User: The target is a DUF3489 domain-containing protein from Alphaproteobacteria.

Target sequence: MASRTPKSSNHKLDKANNAAARKTATATPTKLDRMISLLSQENGSSLEELCTVTGWQAHSVRGAIAGALKKKGHAITSEKIDGVRRYRIGDPQ

Starting minibinder sequence: PPYYEFSKSEIAAILIMAERNRPNFEAEMKKEFSPEEIEAITLLAMYDEANDYKEEGKFDLFLKAI

Folding the sequences together gives this model.
């Protein structure tokens, strides 16, 4: 209903879109969300698995771990298992 | 994880690699991050990758990854 109250605009438009950001955490998980899901598993995740769920190359995954996830306060740890480094969310700082 | 202390020339190379790779990071990540975040992410990613290569004694291969 409301929907159509274009009467006089209460804001003409306002670019609501400036909320470019607004798009928004809607239901679609972001690539960071996908990484966090995998990293929260008990076994964590490898770079290869993280690349698969994000579609990013390894260097972007490394940057997201070292920069974005750590900046958000996630404590990321890793260890090598069978020659493959696995990352997981560990104890927060 | 221990980060090695890079020489001045190694640091310069890492910075060049970050600058060269910035468009790739932007293309992949601009939907999730602001430009300033991507700049930091790019630099930290290059440092992290360079550290892995140096740990294995393969820093020259890091330079060739471009």
């Amino acid at each position: 209903m409301a929907s159509r109250t274009p009467k006089s605009s209460n804001h003409k438009l306002d670019k609501a879109n400036n909320a470019a950001a607004r798009k928004t955490a809607t239901a679609t998980p972001t690539k960071l969300d996908r990484m966090i899901s995998l990293l929260s598993q008990e076994n964590g995740s490898s770079l290869e698995e993280l690349c698969t769920v994000t579609g990013w190359q390894a260097h972007s995954v490394r940057g997201a771990i070292a920069g974005a996830l750590k900046k958000k306060g996630h404590a990321i740890t890793s260890e090598k298992i069978d020659g493959v480094r696995r990352y997981r969310i560990g104890d927060p700082q | 994880p221990p980060y090695y202390e890079f020489s001045k020339s190694e640091i310069a190379a890492i910075l060049i690699m970050a600058e060269r790779n910035r468009p790739n990071f932007e293309a992949e990540m601009k939907k999730e991050f602001s430009p300033e975040e991507i700049e930091a992410i790019t630099l930290l990613a290059m440092y992290d990758e360079a550290n892995d290569y140096k740990e294995e004694g393969k820093f020259d291969l890091f330079l060739k990854a471009i």

All structures and binding effects here are computed estimates, with no experimental test behind them.

Is the F25M candidate a gain or a loss for binding, in your view?

Model: A predicted gain. In the binder's first helix, Met25 lies against target His59 and Ser60, as Phe25 does. Binder Asn21 and Glu49 also gain hydrogen bonds to that histidine, so the slimmer, flexible side chain may let other residues settle closer. This candidate becomes the baseline.

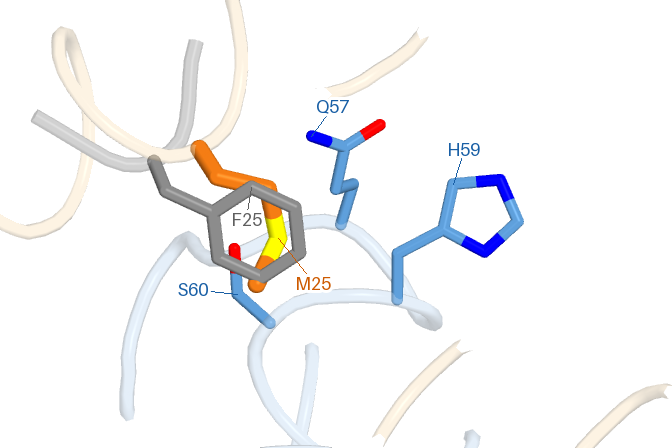
F25M beside target Gln57, His59 and Ser60, with the old side chain gray, the new one orange and target residues blue. The close-ups each come from a single predicted structure, whose polar contacts are dashed; the discussion ignores those that don't recur across predictions.

User: Suppose E28W is present. Does this become a poorer binder?

Model: Yes, it is predicted to be poorer. Binder Glu28, in the first helix, hydrogen-bonds to target Ser60 and the backbone of Gln57, and has a backbone hydrogen bond with Trp56. Tryptophan trades these for packing against target Leu32, Trp56, Ala64 and Ala68. The binder shifts and its Met25 loses its contacts, so the new hydrophobic packing apparently cannot replace the polar anchor.

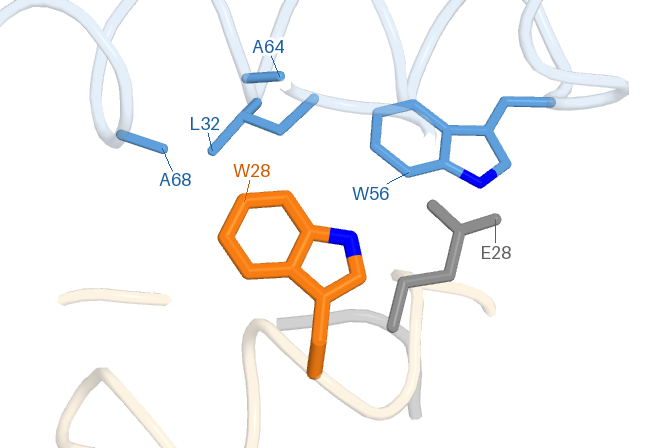
E28W with target Leu32, Trp56, Ala64 and Ala68, the old binder laid onto the new pose.

User: Describe how E28W together with E49R binds compared with the baseline.

Model: It is predicted to bind far more weakly, and no reliable bound arrangement emerges. Besides removing the Glu28 anchor, it changes Glu49 in the binder's second helix, which contacts target His59 and Arg62. Arginine there might repel Arg62, though this substitution is not seen alone.

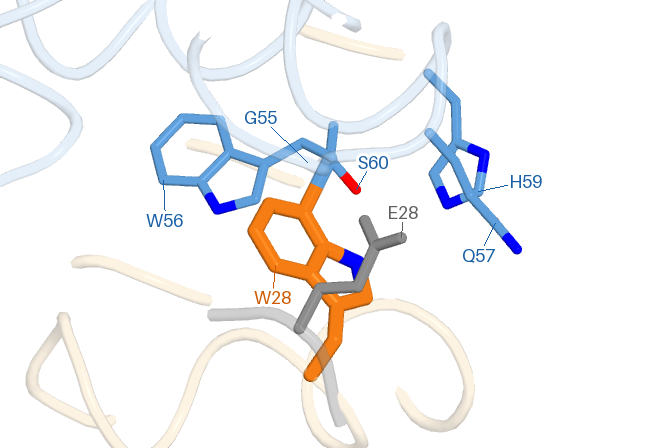
E28W with target Gly55, Trp56, Gln57, His59 and Ser60.

User: Is E32W a gain or a loss?

Model: A loss, by the prediction. Glu32, in the loop between the binder's helices, touches target Thr30, Lys31 and Trp56 and hydrogen-bonds to the Lys31 backbone. Tryptophan still meets Lys31 and Trp56 but loses Thr30 and the hydrogen bond, which suggests that an acceptor matters more here than bulk.

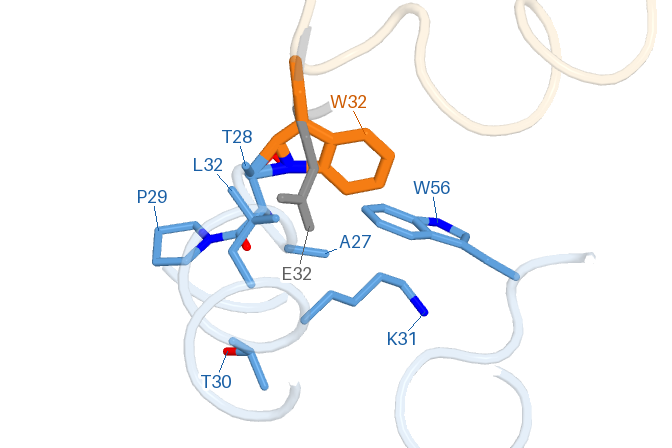
E32W near target Thr30, Lys31, Leu32 and Trp56.

User: With E28D and I41L present, is the binder poorer?

Model: No, it is expected to be better. Binder Asp28 keeps the hydrogen bonds to target Trp56, Gln57 and Ser60 with a shorter side chain. In the binder's second helix, Leu41 rests on target Gly67 and Ala68, whereas Ile41 rests on Gly63. These small residues leave room for a hydrophobic side chain to approach the target helix. Either substitution could be responsible, and both enter the baseline.

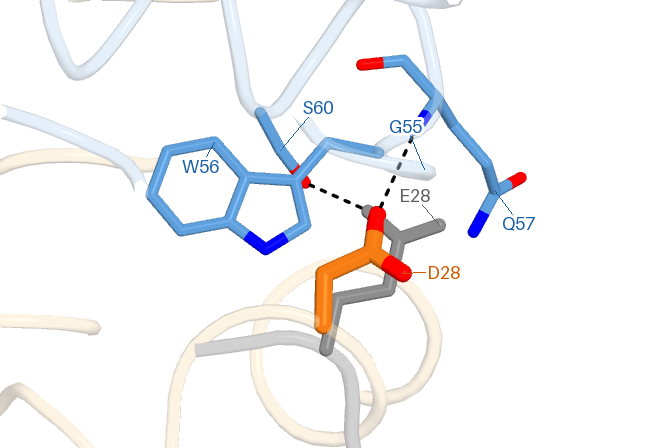
E28D with target Gly55, Trp56, Gln57 and Ser60.

User: How does E32R bind compared with this baseline?

Model: Far more weakly, according to the prediction. The model cannot place this candidate with confidence, so its contacts are unknown. Binder Glu32 hydrogen-bonds to the backbone of target Lys31. Arginine's side chain cannot accept such a bond and would bring positive charge near the lysine, both plausible costs.

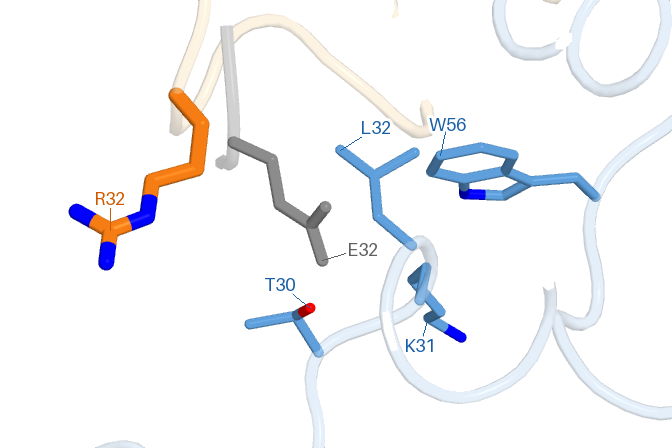
E32R laid onto the earlier design's pose, with target Thr30, Lys31, Leu32 and Trp56.

User: Do D28L and D52E amount to a gain or a loss?

Model: A large predicted loss, with no dependable model of the complex. Leucine lacks the carboxylate that suits binder Asp28 to target Gln57 and Ser60. Asp52, in the binder's second helix, forms salt bridges with target Arg62 and Arg85, and glutamate keeps its charge but alters its reach. The two effects cannot be separated.

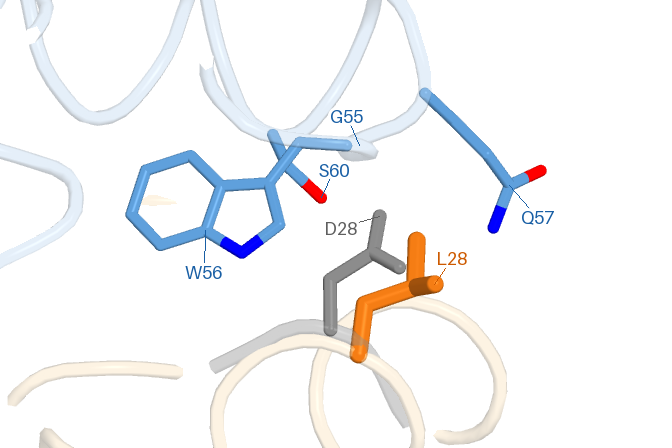
D28L laid onto the earlier design's pose, with target Gly55, Trp56, Gln57 and Ser60.

User: Suppose the substitution is M29G. Is binding poorer?

Model: Yes, it is computed to be much poorer, and the binder's placement becomes uncertain. Its Met29 sits against target Trp56 and Ser60. Glycine removes that side chain entirely and may also loosen the first helix, since it favors a flexible backbone.

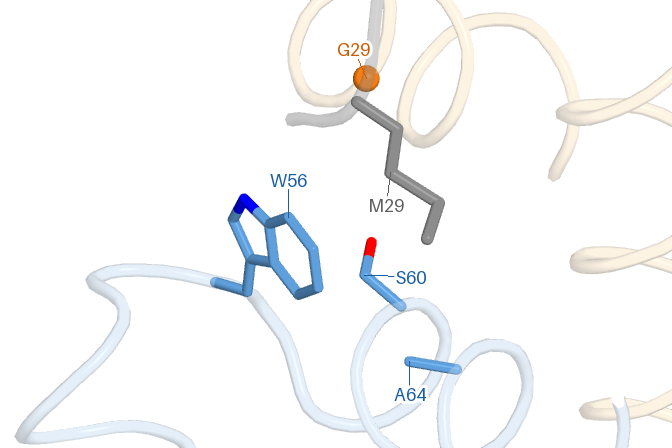
M29G laid onto the earlier design's pose, with target Trp56, Ser60 and Ala64.

User: Describe how a candidate with L41Y and E55D compares with the baseline.

Model: It is predicted to bind about as well. Binder Tyr41 retains target Gly67 and Ala68 and adds Gly63, while binder Glu37 gains a salt bridge to target Lys71. Further along the second helix, shortening binder Glu55 loses its salt bridge to target Arg85. These changes may offset each other, and neither substitution is kept.

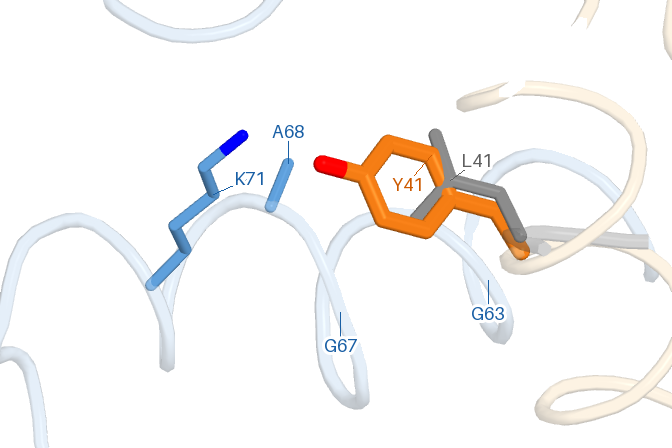
L41Y with target Gly63, Gly67, Ala68 and Lys71.

User: Would you call E37D a gain or a loss?

Model: Neither; the prediction is a wash. Glu37, early in the binder's second helix, only grazes target Lys71, and aspartate makes no lasting contact. There seems to be little to lose here, and the baseline keeps glutamate.

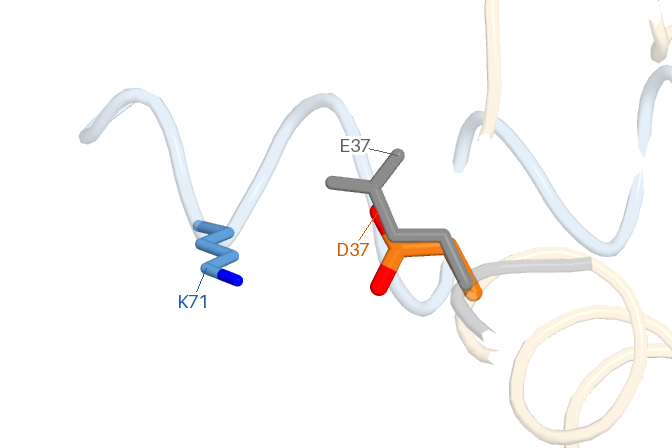
E37D with target Lys71.

User: If E32I and E49D are both present, is the binder poorer?

Model: Yes, far poorer in the prediction. Binder Ile32 touches target Trp56 but gives up the packing and backbone hydrogen bond with Lys31. Binder Asp49 gains a salt bridge to target Arg62 but loses the hydrogen bond to His59. The result fits the other replacements of binder Glu32, although either substitution may contribute.

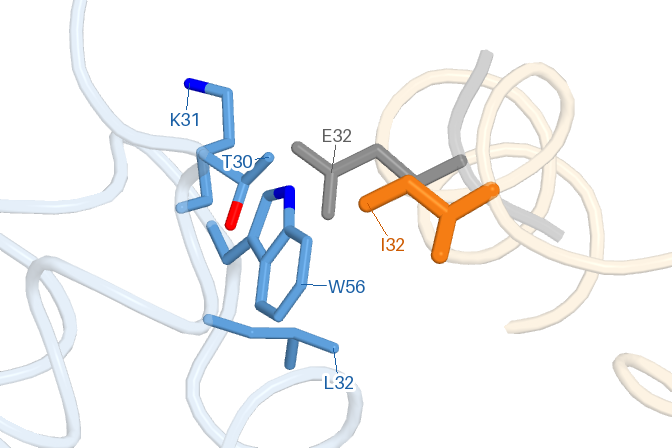
E32I with target Thr30, Lys31, Leu32 and Trp56.

User: How does D28H bind relative to the baseline?

Model: It is expected to bind much more weakly. Binder His28 still lies against target Trp56 and Ser60 but makes none of aspartate's hydrogen bonds, and binder Asn24 loses contact with target Gln57. A new salt bridge from binder Glu37 to target Lys71 does not compensate. Filling the space at position 28 seems insufficient without the hydrogen bonds.

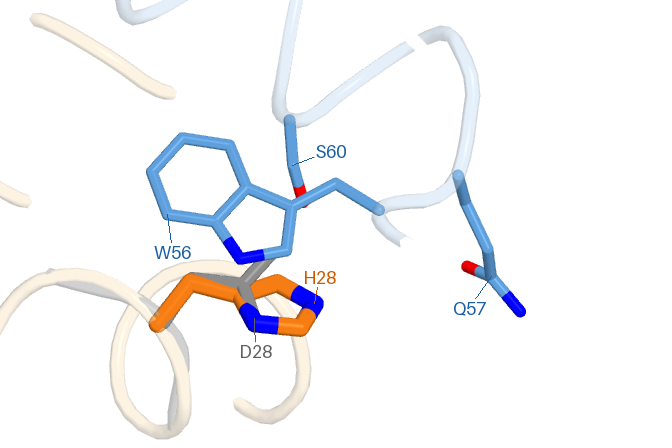
D28H with target Trp56, Gln57 and Ser60, the old binder laid onto the new pose.

User: Is I66P a gain or a loss for binding?

Model: A computed gain. Ile66, the binder's last residue, has no stable contact with the target. Pro66 is modeled with a backbone hydrogen bond to target His59, and binder Leu41 now reaches target Gly63 too. Proline may help by restricting the loose end of the chain. It joins the baseline.

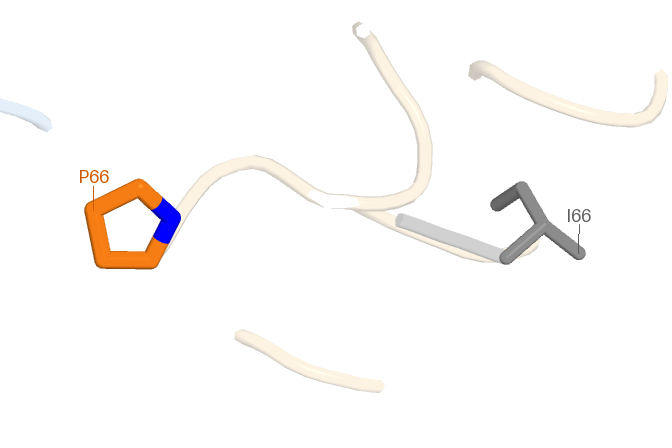
I66P, with the old binder laid onto the new pose and no target residue close enough to draw.

User: Suppose M25Q is added. Does binding get poorer?

Model: Yes, much poorer, as modeled. Binder Gln25 gains a hydrogen bond to target Ser60 but loses methionine's packing against His59. The bond from binder Pro66 to that histidine also disappears. Glutamine is close to methionine in size, so a nonpolar surface seems to be what this position needs.

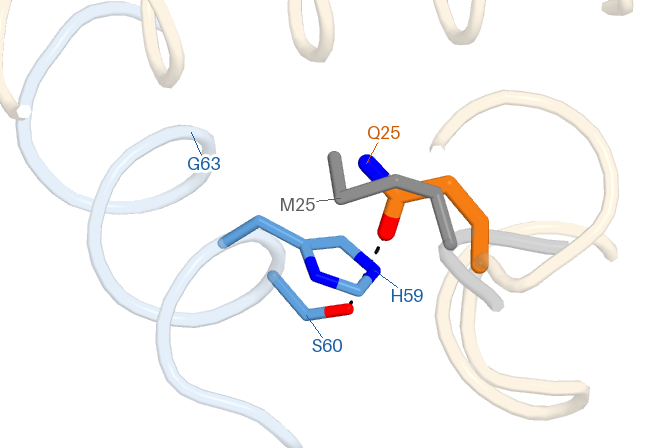
M25Q with target His59, Ser60 and Gly63.

User: Describe how N24S with A40E binds compared with the baseline.

Model: It is predicted to bind more tightly. In the binder's first helix, Ser24 hydrogen-bonds to target Gln57, which Asn24 merely rests against. In the second, Ala40 has no persistent contact, while Glu40 brushes target Lys71. Both the hydrogen bond and the complementary charge could help, and the pair is carried forward.

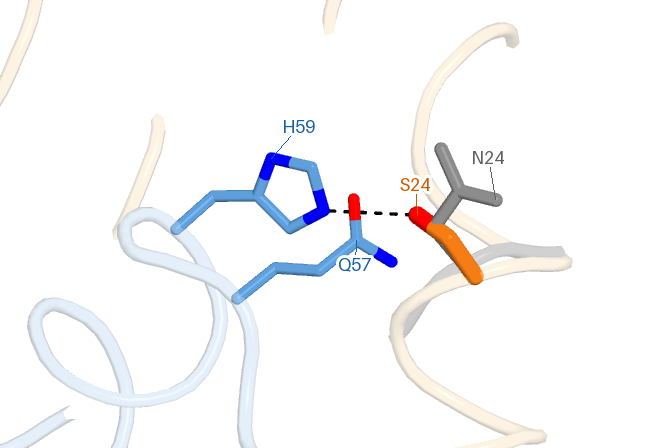
N24S with target Gln57 and His59.

User: Are S24F and E40N together a gain or a loss?

Model: A predicted loss. Binder Phe24 lies against target Gln57, but its ring cannot make serine's hydrogen bond. Binder Asn40 loses the negative charge and the faint contact with target Lys71. Both positions change again, so their contributions remain unresolved.

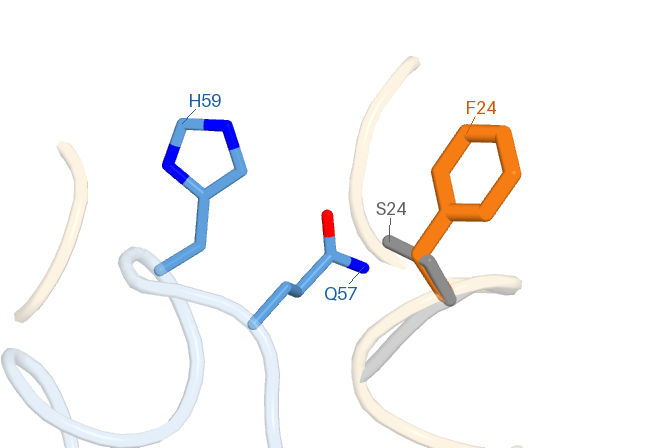
S24F with target Gln57 and His59.

User: Would N21E with E55N make a poorer binder?

Model: Yes, the prediction is a far poorer one. Glu21, in the binder's first helix, touches target His59 as asparagine does. Binder Asn55 loses the salt bridge to target Arg85, and binder Glu49 loses contact with target Arg62. The contacts do not explain so large a drop, since the L41Y and E55D candidate loses the same bridge at no net cost.

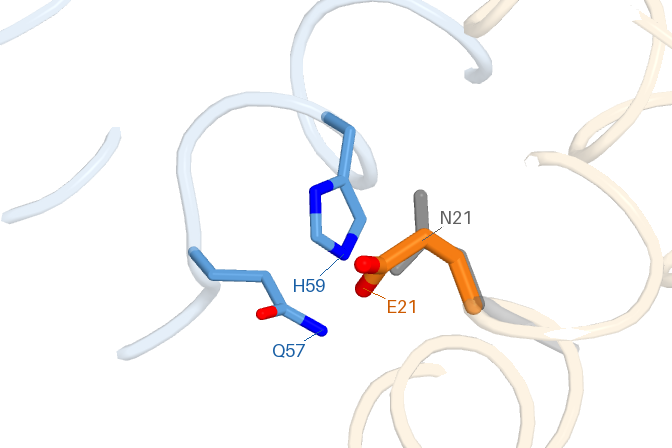
N21E with target Gln57 and His59.

User: How does E56D compare with the baseline?

Model: It is expected to bind about as the baseline does. At position 56 in the binder's second helix, either acid forms a salt bridge with target Lys80, whose flexible side chain probably accommodates the difference in length. The baseline keeps Glu56.

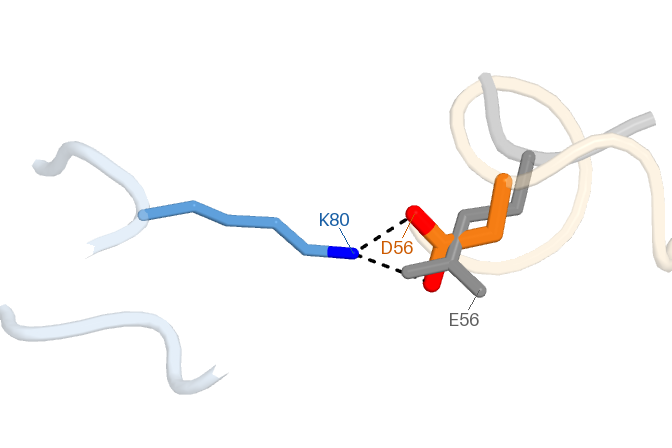
E56D with target Lys80.

User: Which candidate is best overall, and what does this target want from a binder?

Model: The best carries N24S, F25M, E28D, A40E, I41L and I66P. It is predicted to bind far better than the starting design, with a confidently modeled interface.

Its sequence is: PPYYEFSKSEIAAILIMAERNRPSMEADMKKEFSPEEIEELTLLAMYDEANDYKEEGKFDLFLKAP

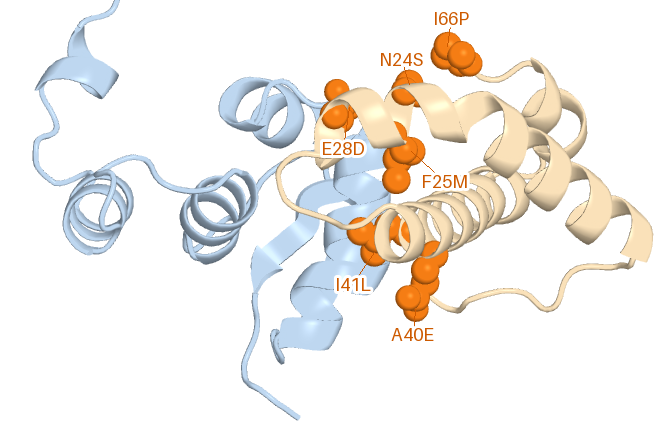
The whole final complex, with the target pale blue, the binder pale orange and the side chains that differ from the start as orange spheres.

On the binder's first helix, the predictions favor an acid at position 28, hydrogen-bonded to the target's Trp56, Gln57 and Ser60 patch. Flexible nonpolar side chains flank it, with binder Met25 against target His59 and Ser60, and binder Met29 against target Trp56 and Ser60. In the following loop, they favor Glu32, bonded to the backbone of target Lys31.

On the second helix, binder Leu41 and Leu44 cover the small target residues Gly63, Ala66, Gly67 and Ala68. Binder Asp48, Asp52, Glu55 and Glu56 then form an acidic face opposite target Arg62, Arg85 and Lys80, although the case for positions 44 and 48 rests on contacts alone. Binder Ser24 and Glu40 are favored as a pair. Pro66 is favored too, but its hydrogen bond is not a steady feature of the final model, so the reason is uncertain. Positions 37 and 56 tolerate either acid.

The predictions argue against tryptophan or histidine at binder position 28, tryptophan or arginine at 32, glutamine at 25 and glycine at 29. They favor keeping the hydrogen-bonding acids and the nonpolar packing beside them, without trading one for the other.